The surface that the binder covers is formed by a helix, a neighbouring strand and nearby loops of a BON domain-containing protein from a Chloroflexota bacterium. The sequence used here may represent a single domain of that protein.

Target: MTMTNETVYVPTDEDILESLHTLVRSHDQVRLSRSYFTYTVVSGVVKLVGNVKTPIVRRAFKDGVLQLAGVSAVDDTELYDDETILWAVGKVLPFGIRARLNHGAVALSGALPAGASAEEIVANVGEIPGVRLVTFN

Starting binder: GPVRVDITLKVKGKSNEEIIKKAYKKLKKKYGIDADNLEVKEVMYDKKKKKFTFLAEDEDDNEFYLHIIYLKDN

This is the structural model for those sequences.
């Protein structure tokens, strides 16, 4: 009696998901952000959603996923990094306000210039893709 | 102990992506600092001067205040 496993050529979505778990655990910089993102696999397409720290980590995460057996595409349109968000946040701040960021949570501080609305600033910052929370400290 | 460095970079760019890429290239070429080794933590912006000020830190907690002044491409 001969038994062969030659019919398993293309990894299943479940196999891909296991490989994703391993990838995340093995990459220190991705792993540091693991509570701030999620991933799903449907028909070999991986969707990444959430926040990491830097564009380099974001690129490495995407590239690592694209290299996994069975992955046909990566949808990273909802994966963000703090550094890119900070550039966008900076452009909507009045002079005198500074922003700090941790995985999409924006903390604003500083002195509001005359005529500036804290509520309007918070709203404008909150509309930036990848921002999850805005506070004034 | 850790040190603080202020660096001013003047670049041309239309988008944040282009400005960032050019600023990091100039940072590496002129100061030998690899932006890959920095974590950007804070931003301020001066609209009149078209100037970002970023606080970035390296692994040794050295602080880099990166003053990026940008001009439109001509």
């Amino acid at each position: 009696m001969t038994m062969t496993n030659e019919t398993v050529y293309v990894p299943t979505d479940e196999d891909i998901l296991e490989s994703l778990h391993t990838l995340v655990r093995s990459h220190d910089q991705v792993r540091l952000s693991r509570s701030y993102f999620t991933y799903t696999v449907v028909s070999g397409v991986v969707k990444l959603v959430g926040n990491v720290k830097t564009p380099i980590v974001r690129r490495a995460f995407k590239d690592g996923v694209l290299q996994l057996a069975g992955v046909s595409a990566v949808d990273d349109t909802e994966l963000y990094d703090d550094e890119t968000i900070l550039w966008a946040v900076g452009k909507v701040l009045p002079f005198g306000i500074r922003a700090r960021l941790n995985h999409g949570a924006v903390a604003l501080s500083g002195a509001l210039p005359a005529g500036a609305s804290a509520e309007e600033i918070v709203a404008n910052v909150g509309e930036i893709p990848g921002v999850r929370l805005v506070t004034f400290n | 102990g850790p040190v603080r460095v202020d660096i001013t970079l003047k670049v041309k760019g239309k988008s944040n992506e282009e400005i960032i890429k050019k600023a990091y290239k100039k940072l590496k070429k002129k100061y030998g600092i690899d932006a890959d080794n920095l974590e950007v933590k804070e931003v301020m912006y001066d609209k009149k001067k078209k100037k970002f000020t970023f606080l970035a830190e390296d692994e040794d907690d050295n602080e880099f205040y990166l003053h990026i002044i940008y001009l439109k491409d001509n």

The target's helix presents Glu83, Leu86, Trp87, Gly90 and Lys91, while its strand runs through Arg98, Ala99 and Arg100 to Leu101. The binder lays its second strand alongside, with a backbone hydrogen bond from its Val43 to the target's Ala99. Its first helix and its third and fourth strands gather around the target's Trp87.

All structures here are predictions, and the effect of each substitution is likewise computed, not measured. Each candidate is compared with the parent, the best design up to that point, which at first is the starting binder. Substitutions always refer to binder residues.

With p.Phe54Val, computed binding goes down sharply. In the parent, Phe54 reaches from the binder's third strand to the target's Trp87, whereas the valine candidate cannot be placed reliably on the target. Valine is hydrophobic too, but probably too short to stand in for the ring. The parent is kept.

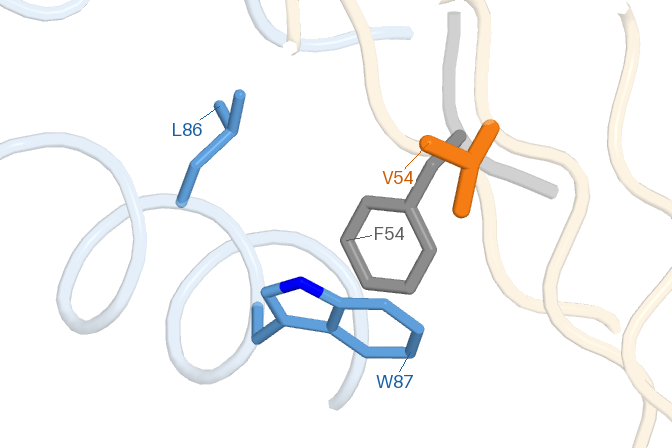
p.Phe54Val near the target's Leu86 and Trp87, with the old side chain in gray, the new one in orange and target residues in blue. Here and below, any dashes link polar atoms that lie close in one sampled model; the discussion ignores those that don't recur across predictions.

The pair p.Ile19Leu+p.Lys41Leu is predicted to improve binding. Leucine at helical position 19 touches the target's Trp87, as isoleucine did. On the second strand, Lys41 only grazed the target's Leu86, Ala99, Arg100 and Leu101, but Leu41 forms a backbone hydrogen bond with Leu101, extending the strand pairing. Removing a positive charge near Arg100 may help, although neither substitution can be credited alone. This candidate becomes the parent.

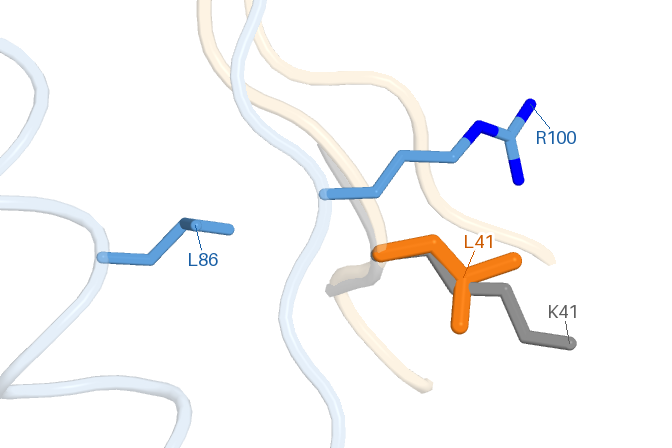
p.Lys41Leu with the target's Leu86 and Arg100.

The substitution p.Asp46Met brings a large predicted loss and is dropped. Aspartate and methionine both rest against Phe95 in a target loop, so the contacts do not explain the result. A greasy side chain might seem the natural partner for an aromatic ring, yet proximity alone is a poor guide here.

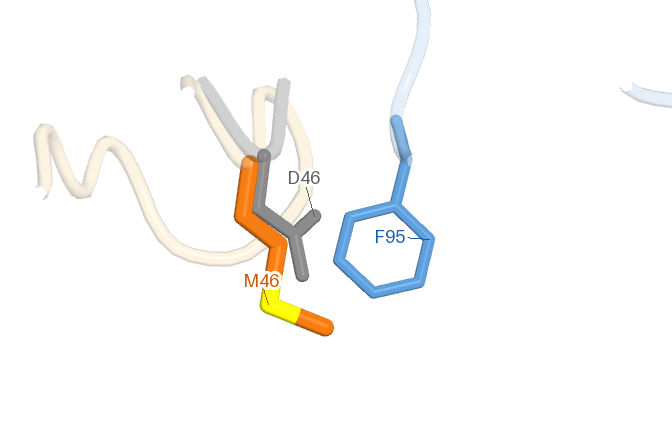
p.Asp46Met beside the target's Phe95.

Under p.Leu41Phe+p.Phe54Val, the modelled interface deteriorates severely. The parent's Leu41 bonds to the backbone of the target's Leu101, and its Phe54 lies against Leu86 and Trp87, but the candidate has no dependable binding arrangement. Since p.Phe54Val did as much alone, little can be learned about phenylalanine at 41. Neither substitution is retained.

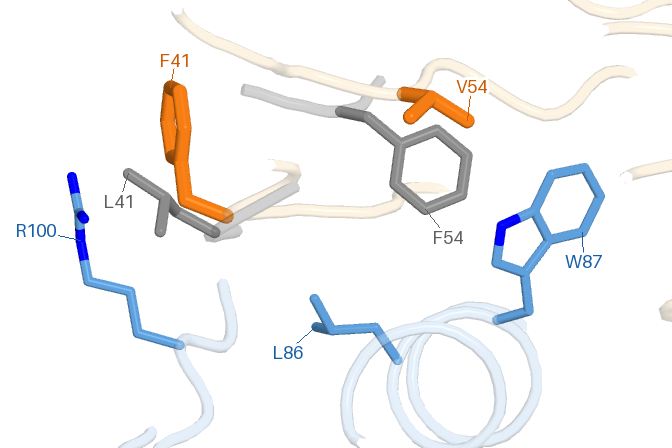
p.Leu41Phe+p.Phe54Val with the target's Leu86, Trp87 and Arg100.

For p.Tyr70Asn, computed binding is essentially unchanged. Tyr70, on the fourth strand, leans on the target's Lys91, while the shorter asparagine finds no lasting partner. The binder's Asn16 trades its hydrogen bond to Lys91 for one to the backbone of Trp87, and its Val40 gains contact with Leu86. The tyrosine contact seems dispensable, or else compensated, and the parent stays.

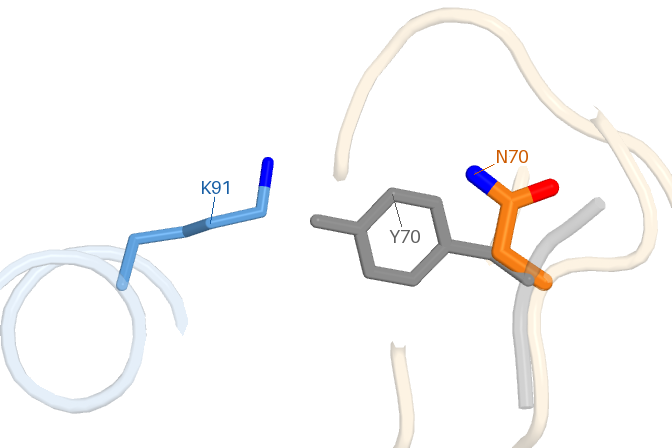
p.Tyr70Asn beside the target's Lys91.

The combination p.Leu19Met+p.Leu41Arg is predicted to impair binding. Methionine fails to maintain the contact that Leu19 made with the target's Trp87. Arg41 preserves the backbone bond to Leu101 but returns a positive charge to the neighbourhood of Arg100. Either could be responsible, and a new contact between the binder's Val40 and the target's Leu86 does not make up the difference. Both leucines remain.

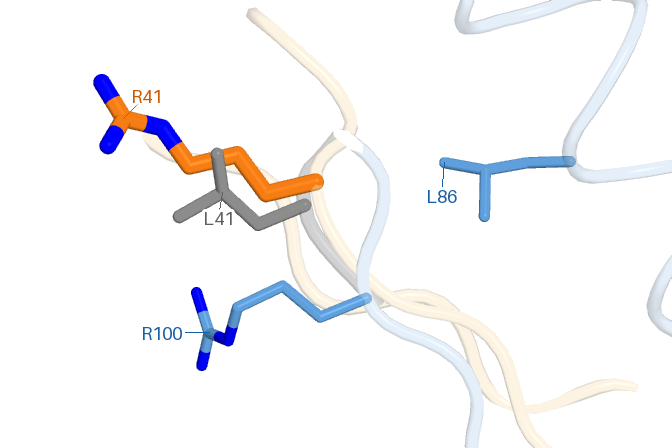
p.Leu41Arg with the target's Leu86 and Arg100.

With p.Asp46Tyr, the result is a predicted loss. Tyrosine meets the target's Phe95 just as aspartate does, but farther along the strand the binder's Leu41 loses its backbone bond to Leu101. As methionine also fared poorly, the position may need aspartate's small size or its charge. Asp46 is kept.

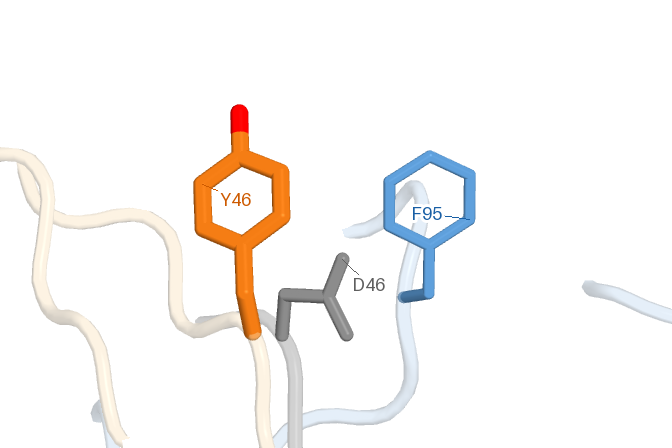
p.Asp46Tyr beside the target's Phe95.

After p.Val43Thr, computed binding falls steeply. Val43 sits against the target's Leu86 and Gly90 while its backbone bonds to Ala99. Threonine keeps Leu86 and that bond but loses Gly90, and the bond from the binder's Leu41 to Leu101 also disappears. The two side chains are nearly the same shape, which suggests that a hydroxyl is unwelcome in this nonpolar niche. The parent is unchanged.

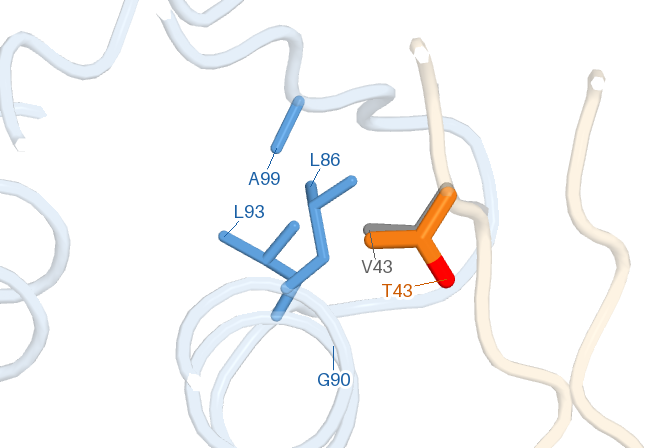
p.Val43Thr among the target's Leu86, Gly90, Leu93 and Ala99.

The modelled interface deteriorates with p.Asn16His. Asn16, in the first helix, touches the target's Trp87 and hydrogen-bonds to Lys91. Histidine touches both without making the bond, and the binder's Tyr70 parts from Lys91. Similar losses were tolerated with p.Tyr70Asn, so the bulkier ring may itself fit less well. Asparagine stays.

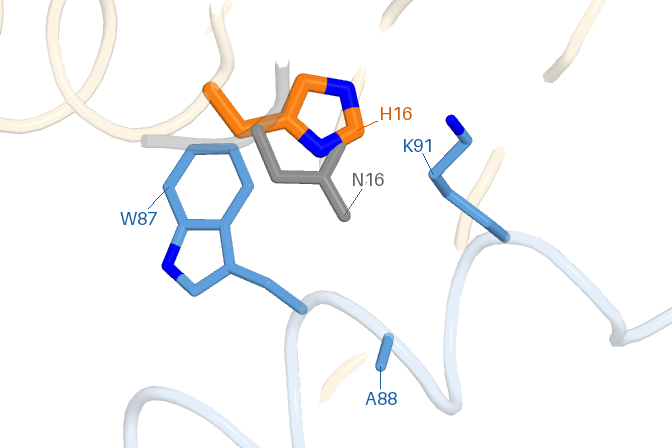
p.Asn16His with the target's Trp87, Ala88 and Lys91.

The substitution p.Val43Phe is predicted to impair binding greatly and is discarded. Valine's fit against the target's Leu86 and Gly90, with its backbone bond to Ala99, gives way to a complex of uncertain geometry. Glycine leaves room for a close approach to the helix, but probably not enough for a phenyl ring.

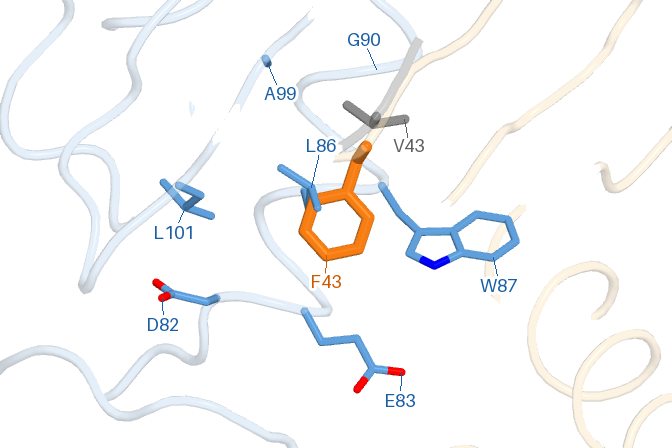
p.Val43Phe laid onto the parent's pose, among target residues including Leu86, Trp87, Gly90 and Ala99.

With p.Ile20Gln, computed binding goes up sharply. Ile20, in the first helix, offered only nonpolar contact with the target's Trp87. Glutamine keeps that contact and adds a hydrogen bond to Glu83, plausibly because its methylene groups can lie along the ring while its amide reaches the carboxylate. The gain comes even though the binder's Asn16 loses its bond to Lys91 and Tyr70 loses touch with the same lysine. This candidate is the new parent.

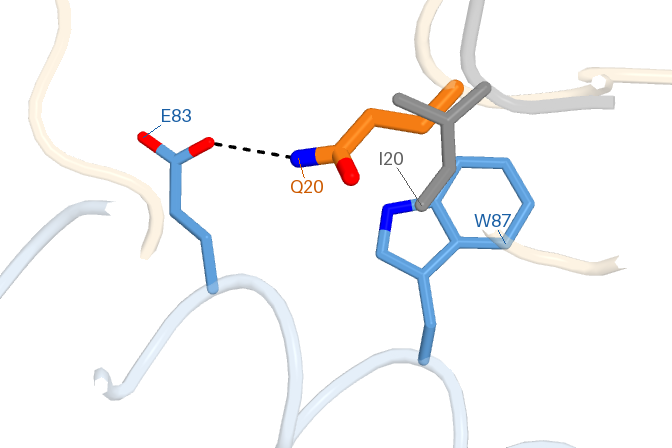
p.Ile20Gln with the target's Glu83 and Trp87.

A large predicted loss follows p.Val43Tyr+p.Asn74Asp, and neither is adopted. In the parent, Val43 nestles against the target's Leu86 and Gly90, and the terminal Asn74 touches and hydrogen-bonds to Lys91. The candidate yields no trustworthy arrangement in which to follow these contacts. Crowding by tyrosine is a reasonable suspicion after the phenylalanine result, but the effect of Asp74 cannot be separated out.

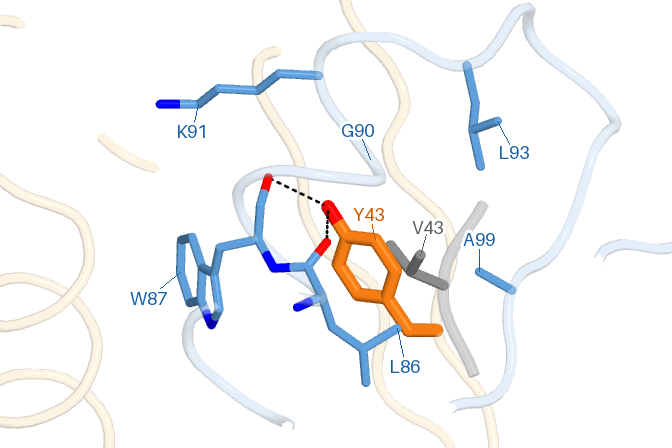
p.Val43Tyr among target residues including Leu86, Trp87, Gly90 and Ala99.

For p.Asp36Val+p.Asp46Met, computed binding drops a long way. The parent's Asp36, in a loop, only brushes the target's Ile56, and its Asp46 lies against Phe95. With both replaced, the binder's position becomes uncertain. Methionine at 46 was already very costly alone, so the value of valine at 36 remains open. Both aspartates are retained.

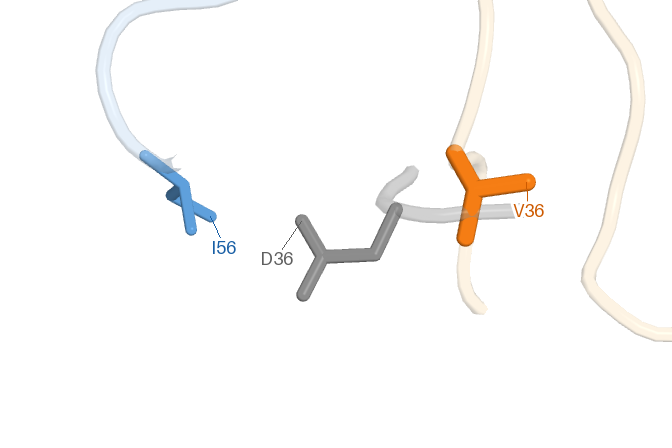
p.Asp36Val laid onto the parent's pose, beside the target's Ile56.

The modelled interface improves with p.Tyr24Arg. Tyr24, one helical turn beyond Gln20, touched and hydrogen-bonded to the target's Glu83, and arginine instead forms a salt bridge with it. The binder's Gln20 gains contact with Glu83 and a hydrogen bond to Thr84, and its Asn16 regains the bond to Lys91. These additions appear to outweigh the loss of a salt bridge from the binder's Glu39 to Lys53 and a backbone bond from its Asn74 to Lys91. Arg24 is carried forward in the new parent.

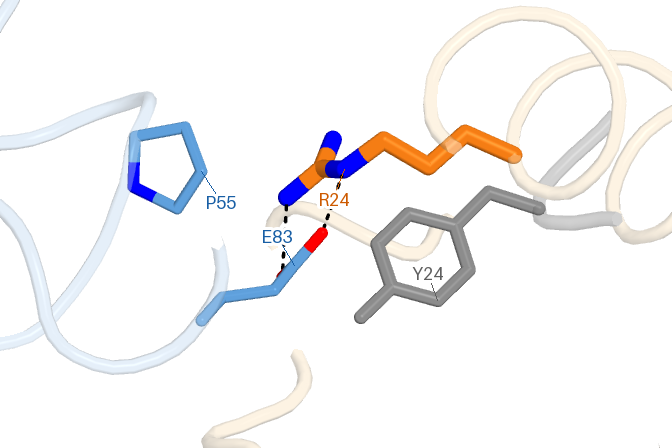
p.Tyr24Arg with the target's Pro55 and Glu83.

The pair p.Glu42Ala+p.Phe54Ala produces a heavy predicted loss. Glu42 forms salt bridges with the target's Arg98 and Arg100, and Phe54 covers Leu86 and Trp87. Alanines can supply neither the charge nor the bulk, and no convincing complex emerges. Because shrinking Phe54 is damaging by itself, this does not establish how much Glu42 matters. The parent stands.

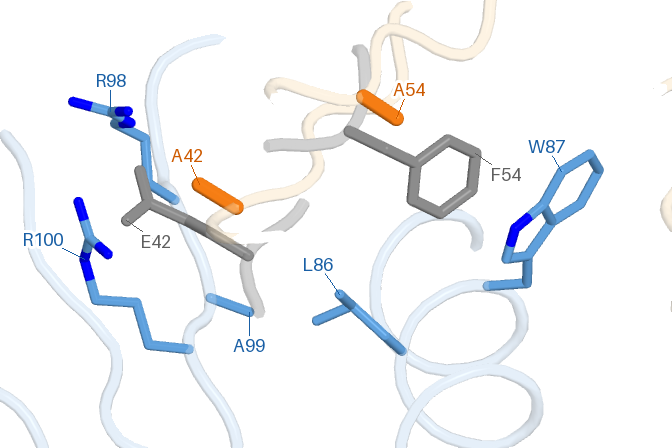
p.Glu42Ala+p.Phe54Ala with the target's Leu86, Trp87, Arg98, Ala99 and Arg100.

With p.Leu19Phe, computed binding stays about level. Phenylalanine takes over leucine's contact with the target's Trp87, while the binder's Ala23 loses touch with that ring and its Asn16 loses the bond to Lys91. There seems to be room for a larger hydrophobic group here, but no net benefit from it, so Leu19 remains.

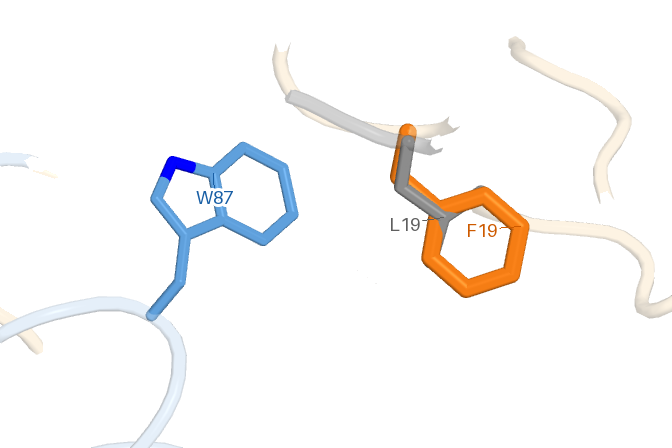
p.Leu19Phe beside the target's Trp87.

The combination p.Ala23Ser+p.Leu41Ala makes little predicted difference. Serine only skims the target's Trp87, against which Ala23 rested, and the binder's Asn16 loses its bond to Lys91. Ala41 gives up leucine's contact with Arg100 but preserves the backbone bond to Leu101. Unless the two effects cancel, a large side chain at 41 is unnecessary. The parent is kept.

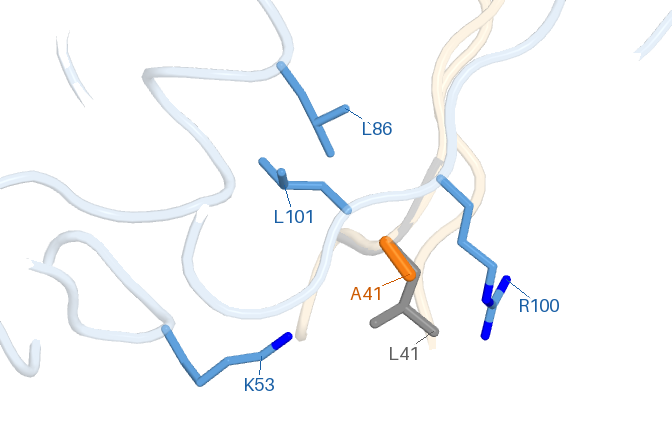
p.Leu41Ala with the target's Lys53, Leu86, Arg100 and Leu101.

The substitution p.Phe54Gln is predicted to impair binding severely and is not taken up. The ring that lay against the target's Leu86 and Trp87 is gone, and the candidate has no well-defined placement. Glutamine reaches farther than valine but is polar and flexible. Together, the results suggest that this position needs a broad nonpolar face.

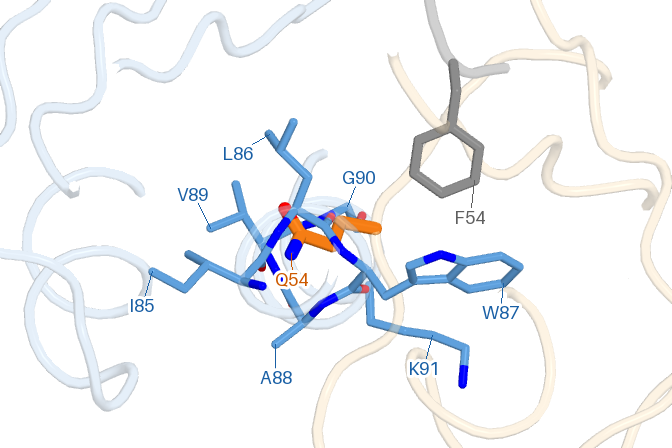
p.Phe54Gln laid onto the parent's pose, against the target's Ile85 through Lys91.

With p.Val43Leu, computed binding goes down steeply, and valine stays. Leucine retains the contacts with the target's Leu86 and Gly90 and the backbone bond to Ala99. Elsewhere, the binder's Ala23 leaves Trp87 and its Leu41 leaves Arg100, while its Glu39 recovers the salt bridge to Lys53. These shifts hardly account for so large a loss. Taken with the other replacements, they suggest a niche selective for both shape and nonpolar character.

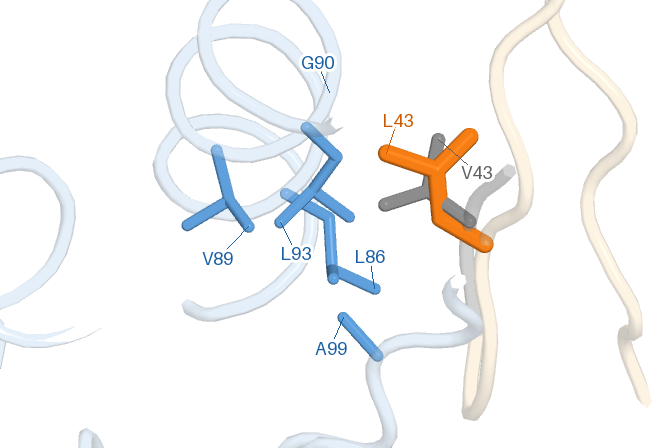
p.Val43Leu among the target's Leu86, Val89, Gly90, Leu93 and Ala99.

The best design overall carries p.Ile19Leu+p.Ile20Gln+p.Tyr24Arg+p.Lys41Leu. Its interface is modelled with confidence, and its predicted binding is far better than that of the starting binder.

Final binder: GPVRVDITLKVKGKSNEELQKKARKKLKKKYGIDADNLEVLEVMYDKKKKKFTFLAEDEDDNEFYLHIIYLKDN

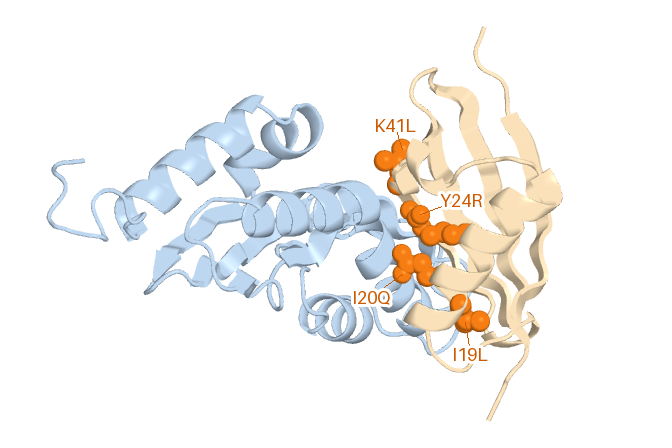
The whole final complex, with the target in pale blue, the binder in pale orange and side chains that differ from the start as orange spheres.

The predictions favor a binder with a closely fitted nonpolar centre. Position 43 calls for valine against the target's Leu86 and Gly90, and position 54 for a large hydrophobic ring, here phenylalanine, against Leu86 and Trp87. The binder's Phe52 and Ile68 also flank Trp87, though neither is tested, and position 19 accepts leucine or phenylalanine. Backbone bonds from positions 41 and 43 to the target's Leu101 and Ala99 join the two strands, with leucine or apparently alanine sufficient at 41. Glu42 complements the target's Arg98 and Arg100, although its separate contribution is unknown.

The clearest computed gains come beside this centre, from polar partners for the target's Glu83: glutamine at 20, which also keeps contact with Trp87, and arginine at 24. Asparagine is preferred to histidine at 16, and aspartate to methionine or tyrosine at 46, while Tyr70 appears replaceable. The predictions argue against larger or more polar residues at 43, smaller or polar ones at 54 and, more tentatively, a positive charge at 41.